Substitutions in a minibinder against a STAS/SEC14 domain-containing protein

The target is a bacterial STAS/SEC14 domain-containing protein.

Target sequence: MPSFILTPVEKGILRCHHSGPFTPEDIQALTAFFREYTGKLLIDLSGSEPSECLRHIKHLRPIMPVAAIFGADLDPKLLEIDKSYYASEVRWFKTEQEALDWLRNF

Starting binder: SSSEAERELERLFAEFLEVVARSEGGEELVRAIKEFYRKLKEKYDVSAAKVLLMYMVKQAKQAAKSGNPESIDRALREVIRENLQ

The predicted pose of the binder on its target:
């Protein structure tokens, strides 16, 4: 079973749902996907370990497209400080609907 | 809406896996991957279609039991290279 599932939400928005630990294979695949994708990402981290999620998102952030993340209980202030170093916008939300609403209006 | 799009992708993915499992590799496999890329481009934007194709191939390689994962990977690289221009 794959540790992440990639599905379309609507034109211009892909959903990536990851549960469980990030493997090196997952990071490698996500890196390749993010380099090719120019749309918006809805990232669902429900079921993932919060501190591991932050570490891996921070590593991937320089190549991420515009993304809204939900499902992990992380301090969004830490992510806002991190994003100030990059042109792309990556933001954390409490709910899927809030994340999706933000993406649709970006 | 999103559940309908998910069901459509699931149907395309199941069809893709069946075609890949029956493929003998080489040009036949390249043509199959190109056909599914075309179908994805008709439904989504180009960058989404490319990423979804890469994802489908990754899943097909994991599902292959006695297949040749390297031939699947080689075919994908050829299709992707043709569309980087």
């Amino acid at each position: 079973m794959p540790s992440f599932i990639l599905t379309p939400v609507e034109k211009g928005i892909l959903r990536c749902h990851h549960s469980g630990p990030f493997t090196p294979e997952d990071i490698q695949a996500l890196t390749a996907f993010f380099r090719e994708y120019t749309g918006k990402l809805l990232i669902d981290l429900s079921g993932s370990e919060p501190s591991e999620c932050l570490r891996h998102i921070k590593h991937l952030r320089p190549i991420m497209p515009v993304a809204a993340i939900f499902g992990a209980d992380l301090d969004p202030k830490l992510l806002e400080i991190d994003k100030s170093y990059y042109a792309s916008e990556v933001r954390w939300f409490k709910t899927e609907q809030e994340a999706l609403d933000w993406l649709r209006n970006f | 809406s999103s559940s309908e799009a998910e069901r459509e992708l699931e149907r395309l993915f199941a069809e893709f896996l069946e075609v890949v499992a029956r493929s003998e590799g080489g040009e036949e496999l390249v043509r199959a991957i190109k056909e599914f890329y075309r179908k994805l481009k008709e439904k989504y934007d180009v960058s989404a279609a490319k990423v979804l194709l890469m994802y489908m191939v990754k899943q097909a390689k994991q599902a292959a039991k006695s297949g040749n994962p390297e031939s699947i990977d080689r075919a994908l690289r050829e299709v992707i290279r043709e569309n980087l221009q």

All structures and outcomes here are computed predictions, and measured binding could differ.

My guess is that the binder substitutions Ser47→Phe, Ala48→Ile, Gln59→Met and Leu84→Met greatly weaken predicted binding. Ser47, on helix 3, hydrogen-bonds to target Thr38, and Ala48 rests on target Leu14. The mutant cannot be placed reliably, so lost hydrogen bonds and crowding are only possible causes. The starting binder remains the running best.

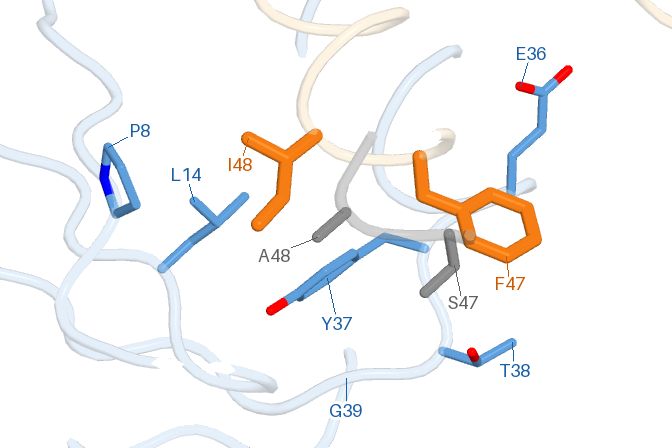
Ser47→Phe and Ala48→Ile near target Leu14, Tyr37 and Thr38, with old side chains gray, new ones orange and target residues blue. In every panel, a dashed line is a polar contact in that particular model; the text counts only contacts that most of the models share.

With Glu10→Gln and Lys58→Phe in place, the target is predicted to be engaged better than by the running best. On helix 3, Phe58 keeps the lysine's contacts with target Phe4 and Ala29 and adds Phe33. A ring plausibly suits this hydrophobic patch better than a charge, although Gln10 may contribute without a lasting contact. Both substitutions carry forward.

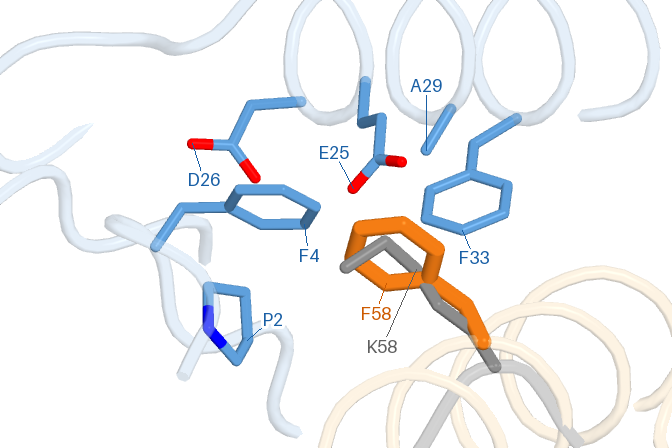
Lys58→Phe near target Phe4, Ala29 and Phe33.

So, the Glu6→Ile and Tyr44→Gln mutant versus the running best: the mutant is expected to bind more weakly. On helix 1, isoleucine forfeits a salt bridge to target Arg15. Loop residue 44 trades packing on target Pro8 for a hydrogen bond to the backbone of target Glu10, apparently too little compensation.

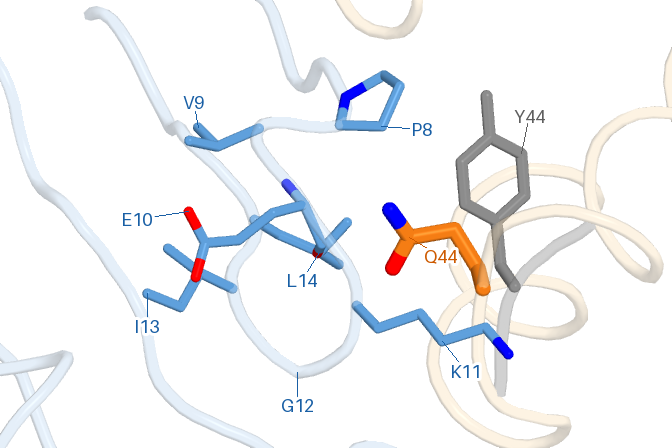
Tyr44→Gln near target Pro8 and Glu10.

If Tyr44→Phe and Ser47→Gln are engineered into this binder, the target is predicted to find it a looser partner. Phe44 still meets target Pro8. Gln47 keeps a hydrogen bond to target Thr38 but loses the one to its backbone, which may favor the shorter serine in this pose.

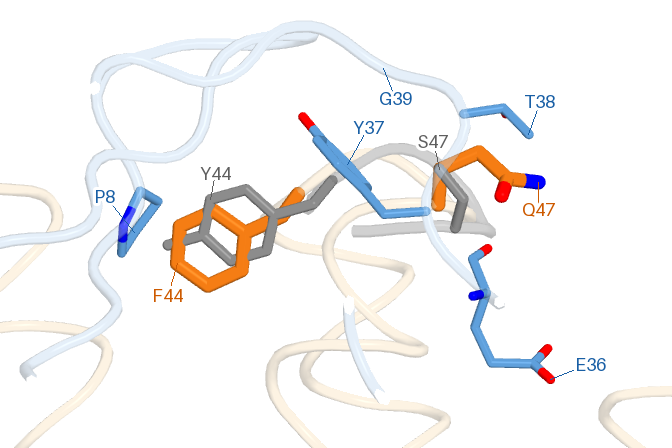
Ser47→Gln and Tyr44→Phe near target Pro8, Tyr37 and Thr38.

My guess is that Ser2→Leu, Lys50→Arg, Val51→Ser and Gln62→Ala sharply weaken modelled binding. In the running best, Lys50 pairs with target Glu36, and Val51 nestles among target Leu14, Phe33, Glu36 and Tyr37. No dependable complex emerges for the mutant, and the loss cannot be assigned to any single substitution.

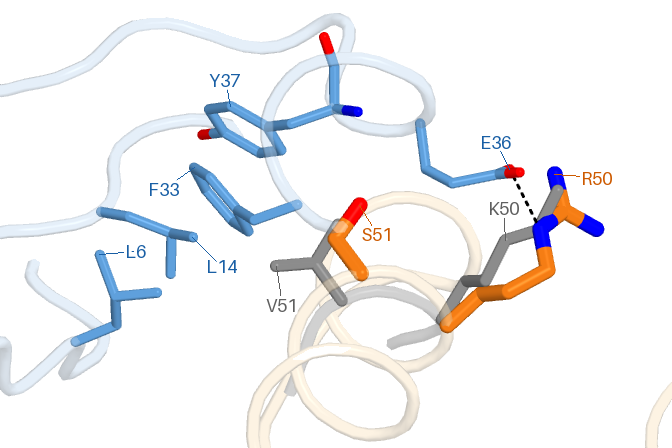
Val51→Ser and Lys50→Arg near target Leu14, Phe33, Glu36 and Tyr37.

With Ala48→His and Gln62→Ala in place, predicted engagement is worse than with the running best. His48 reaches beyond target Leu14 to Pro8, Gly12, Ile13 and Tyr37, and Ala62 touches target Pro2. However, binder Ser47 loses its hydrogen bonds to target Thr38, and binder Leu52 leaves target Leu14. The larger histidine may gain contacts at its neighbors' expense.

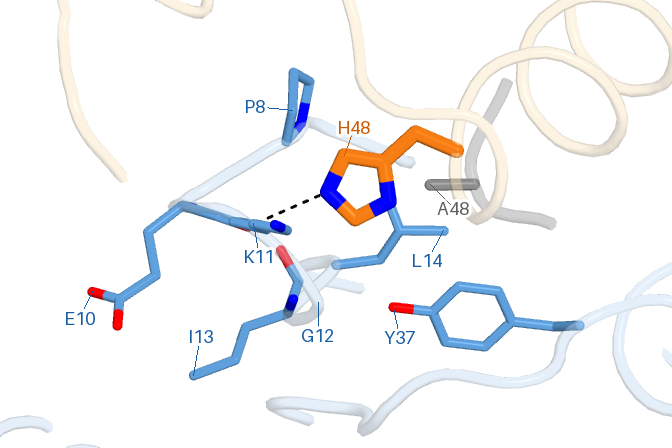
Ala48→His near target Pro8, Ile13, Leu14 and Tyr37.

So, the Ser2→Asp, Ala5→Phe, Tyr44→Trp and Tyr55→Ile mutant versus the running best: its computed binding is far weaker. Tyr55, on helix 3, hydrogen-bonds to the target backbone at Phe4 and Leu6 and lies against target Phe33. Isoleucine has neither the hydroxyl nor the ring, a plausible cost, though the mutant's placement is too uncertain to confirm it.

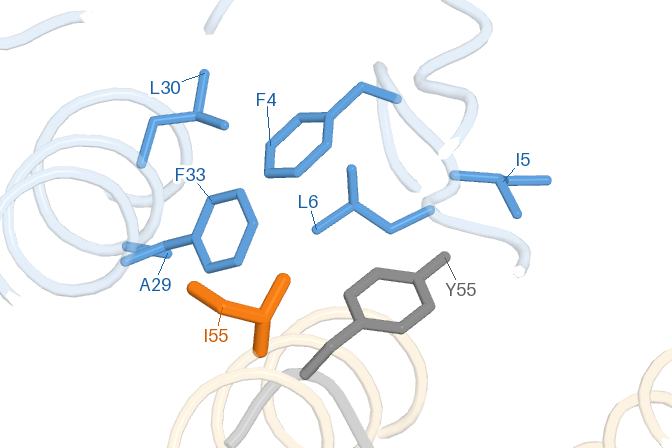
Tyr55→Ile near target Phe4, Leu6 and Phe33.

If Glu8→Phe, Leu9→Val, Ser47→Asp and Val51→Phe are built in, the target is expected to find this binder a much looser partner. There is no trustworthy structure to inspect. Phenylalanine may overfill the space beside target Leu14 and Phe33, while aspartate cannot donate hydrogen bonds as serine's hydroxyl can.

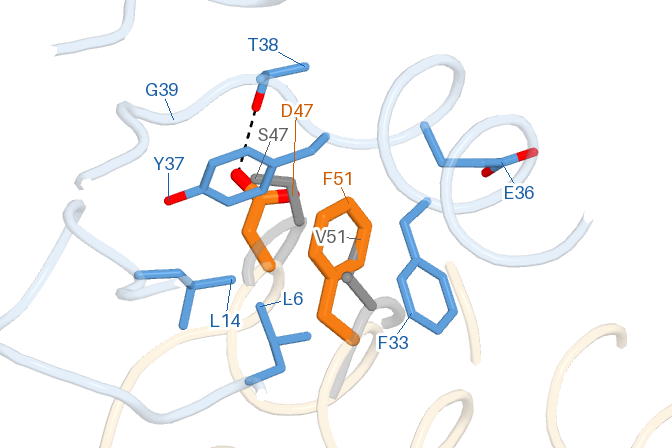
Val51→Phe and Ser47→Asp near target Leu14, Phe33, Tyr37 and Thr38.

My guess is that Glu6→Gln and Val51→Tyr greatly reduce predicted affinity. Glutamine removes the charge that pairs with target Arg15, and tyrosine puts another large ring at binder position 51. The pose is again unresolved, which fits crowding there without proving it.

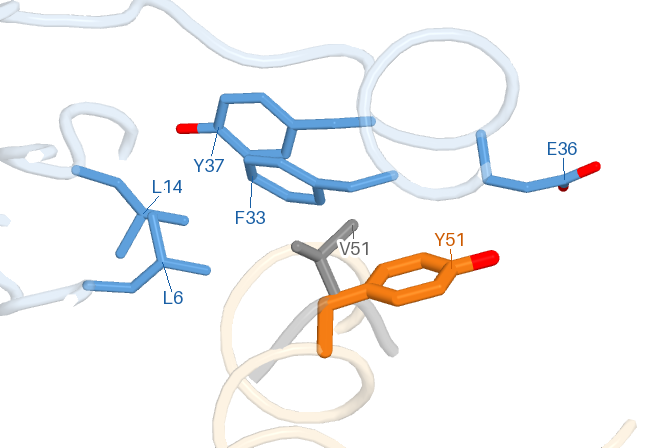
Val51→Tyr near target Leu14, Phe33 and Tyr37.

With Leu52→Arg, Met54→Arg and Tyr55→Leu in place, modelled engagement is far worse than with the running best. The original helix 3 residues cover a largely nonpolar target surface that includes Leu6, Leu14, Ala32 and Phe33. Burying charges there and removing the tyrosine hydroxyl could each explain why no convincing fit appears.

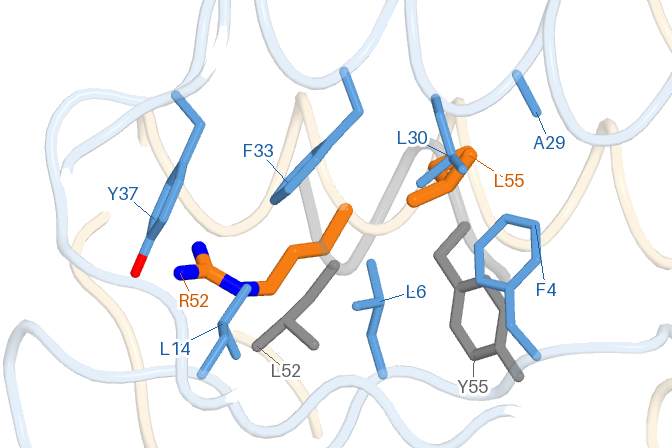
Tyr55→Leu and Leu52→Arg near target Phe4, Leu6, Leu14 and Phe33.

So, the Val51→Ser, Gln62→Ala and Ala63→Arg mutant versus the running best: the mutant is predicted to bind tighter. The binder shifts on the target. The smaller Ser51 touches only target Phe33 and Tyr37, while farther along helix 3, Ala62 meets target Glu25 and Gln28, and Arg63 brings a positive charge beside that glutamate. Binder Ser47 releases target Thr38, but binder Glu6 gains packing on target Ile5 and a hydrogen bond to target His17.

Val51→Ser and Gln62→Ala also appear in an earlier losing mutant, so the accompanying substitutions matter. All three carry forward as a set.

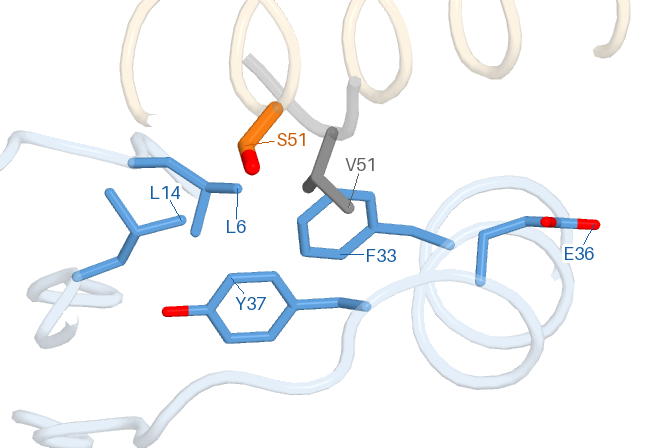
Val51→Ser near target Phe33 and Tyr37.

If Glu6→Arg, Gln10→Leu, Phe58→Tyr and Gln59→Met are introduced, the target is predicted to find the binder a far looser partner. Arg6 would face target Arg15 with a like charge, and Met59 cannot reproduce glutamine's hydrogen bond to target Asp26. Both explanations are inferences, since the mutant has no reliable placement.

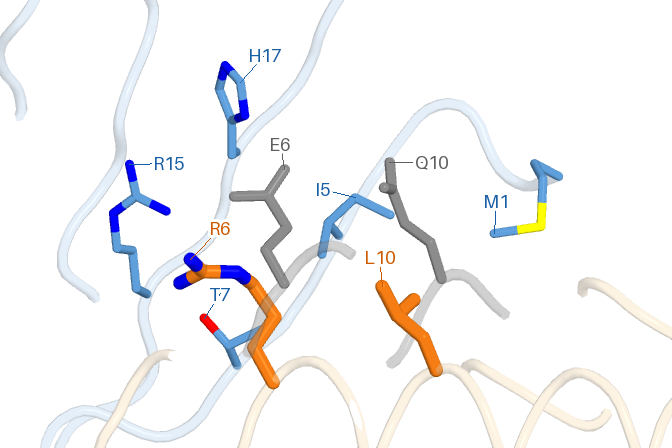
Glu6→Arg and Gln10→Leu near target Ile5, Arg15 and His17.

My guess is that Leu9→Val, Phe13→Leu, Leu17→Ile and Arg63→Lys weaken computed binding. Helix 1 repacks: Val9 adds target Ile5, Leu13 moves from that residue to target Pro2, and Ile17 loses touch with the proline. Lys63 forms a salt bridge with target Asp26, while binder Gln59 loses its hydrogen bond there. These mixed exchanges reveal no single cause.

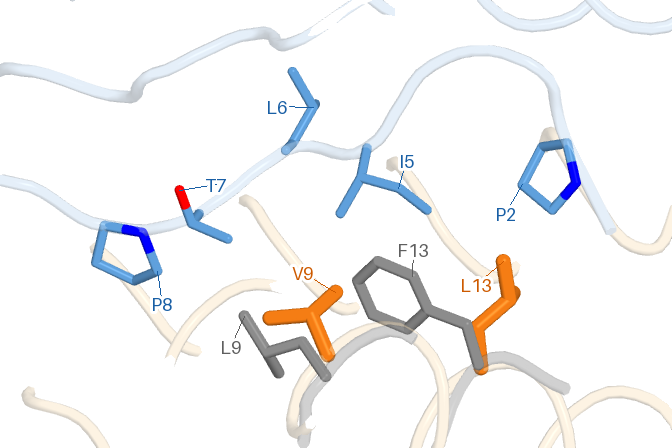
Leu9→Val and Phe13→Leu near target Pro2, Ile5 and Thr7.

With Ala14→Glu and Ala48→Asp in place, the target is expected to be engaged about as well as by the running best. Glu14 still touches target Met1, and Asp48 still touches target Pro8. Both sites seem to tolerate a charge in this pose, but neither substitution is kept.

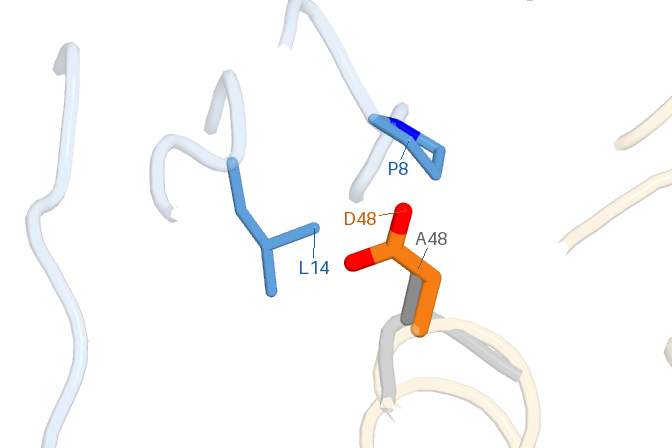
Ala48→Asp near target Pro8 and Leu14.

So, the Leu52→Ile, Tyr55→Phe, Phe58→Ala and Arg63→Gln mutant versus the running best: its predicted binding is much weaker. Ile52 loses target Leu6. Phe55 packs broadly but cannot hydrogen-bond to the backbone of target Phe4, and Ala58 gives up target Ala32, Phe33 and Glu36. The combined losses along helix 3 probably explain the decline.

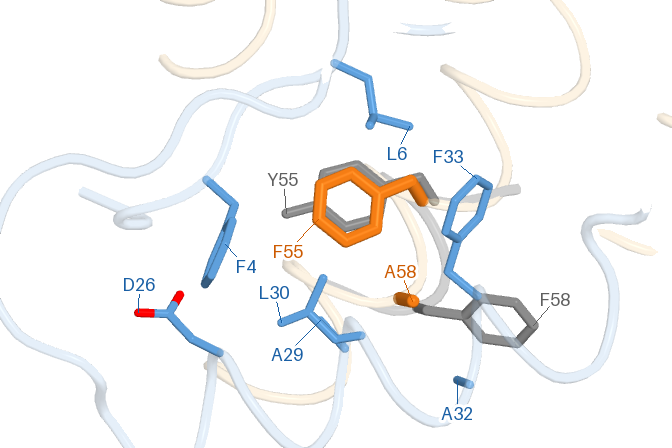
Tyr55→Phe and Phe58→Ala near target Phe4, Ala29, Ala32 and Phe33.

If Ala5→Gln, Phe13→Asn, Ala32→Val and Leu84→Asp are engineered into this binder, the target is predicted to find it a tighter partner. On helix 1, Gln5 only grazes target Thr7 and Pro8, and Asn13 brushes target Pro2 and Ile5, where phenylalanine packed against the latter. Binder positions 32 and 84, on helices 2 and 4, make no lasting contact. The contacts do not explain the gain, and all four substitutions carry forward.

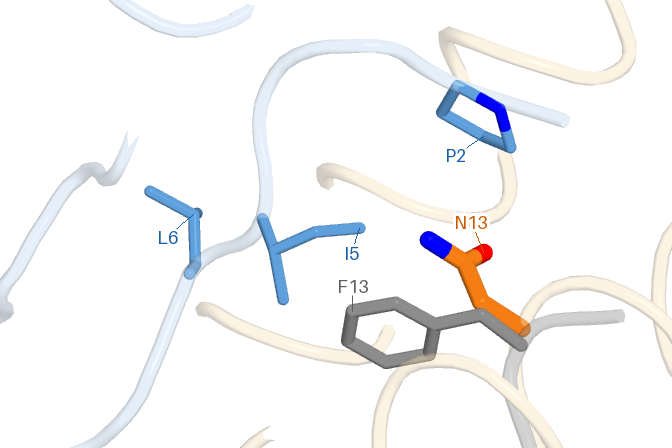
Phe13→Asn near target Pro2, Ile5 and Leu6.

My guess is that Leu29→Ala and Lys61→Glu leave modelled binding about unchanged. These sites on helices 2 and 3 have no persistent contact with the target before or after, which may be why even a charge reversal matters little. The running best stays.

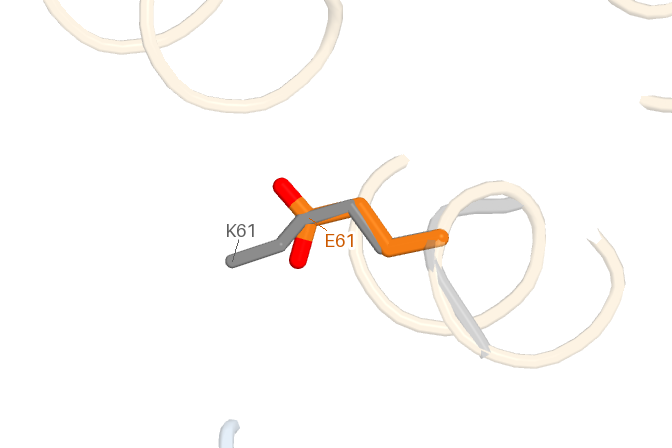
Lys61→Glu, with no target residue close enough to be drawn.

With Ser1→Thr, Gln5→Leu, Glu6→Arg and Tyr55→Arg in place, predicted engagement is far worse than with the running best. No credible complex results. Arg6 may repel target Arg15, and Arg55 would put a charge among target Phe4, Leu6, Leu30 and Phe33, where the tyrosine ring sits.

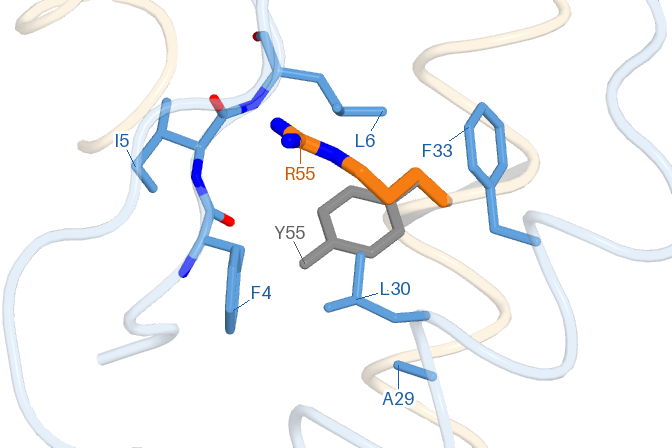
Tyr55→Arg, laid onto the running best's pose, near target Phe4, Leu6, Leu30 and Phe33.

The overall best design combines Ala5→Gln, Glu10→Gln, Phe13→Asn, Ala32→Val, Val51→Ser, Lys58→Phe, Gln62→Ala, Ala63→Arg and Leu84→Asp. It is predicted to bind far better than the starting binder, with a confidently modelled interface.

Final binder: SSSEQERELQRLNAEFLEVVARSEGGEELVRVIKEFYRKLKEKYDVSAAKSLLMYMVFQAKARAKSGNPESIDRALREVIRENDQ

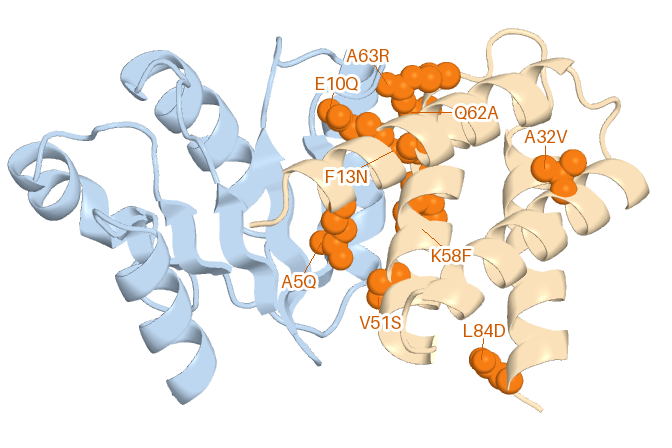
The whole final complex, with the target pale blue, the binder pale orange and side chains that differ from the start as orange spheres.

The predictions favor a hydrophobic center on binder helix 3. Leu52 covers target Leu6 and Pro8, and the rings of Tyr55 and Phe58 lie against target Ala29 and Phe33, with the tyrosine also hydrogen-bonding to the backbone of target Phe4. Around this center, they favor small residues at binder positions 51 and 62 together with Arg63, which pairs with target Asp26 in the final design. On helix 1, they favor an acidic Glu6 facing target Arg15 and His17.

The changes to avoid are replacing binder Glu6 or Tyr55, shrinking Phe58, placing a large ring at position 51 and adding positive charge to the hydrophobic center. Each was tested only alongside other substitutions, so these preferences are inferred from combined effects.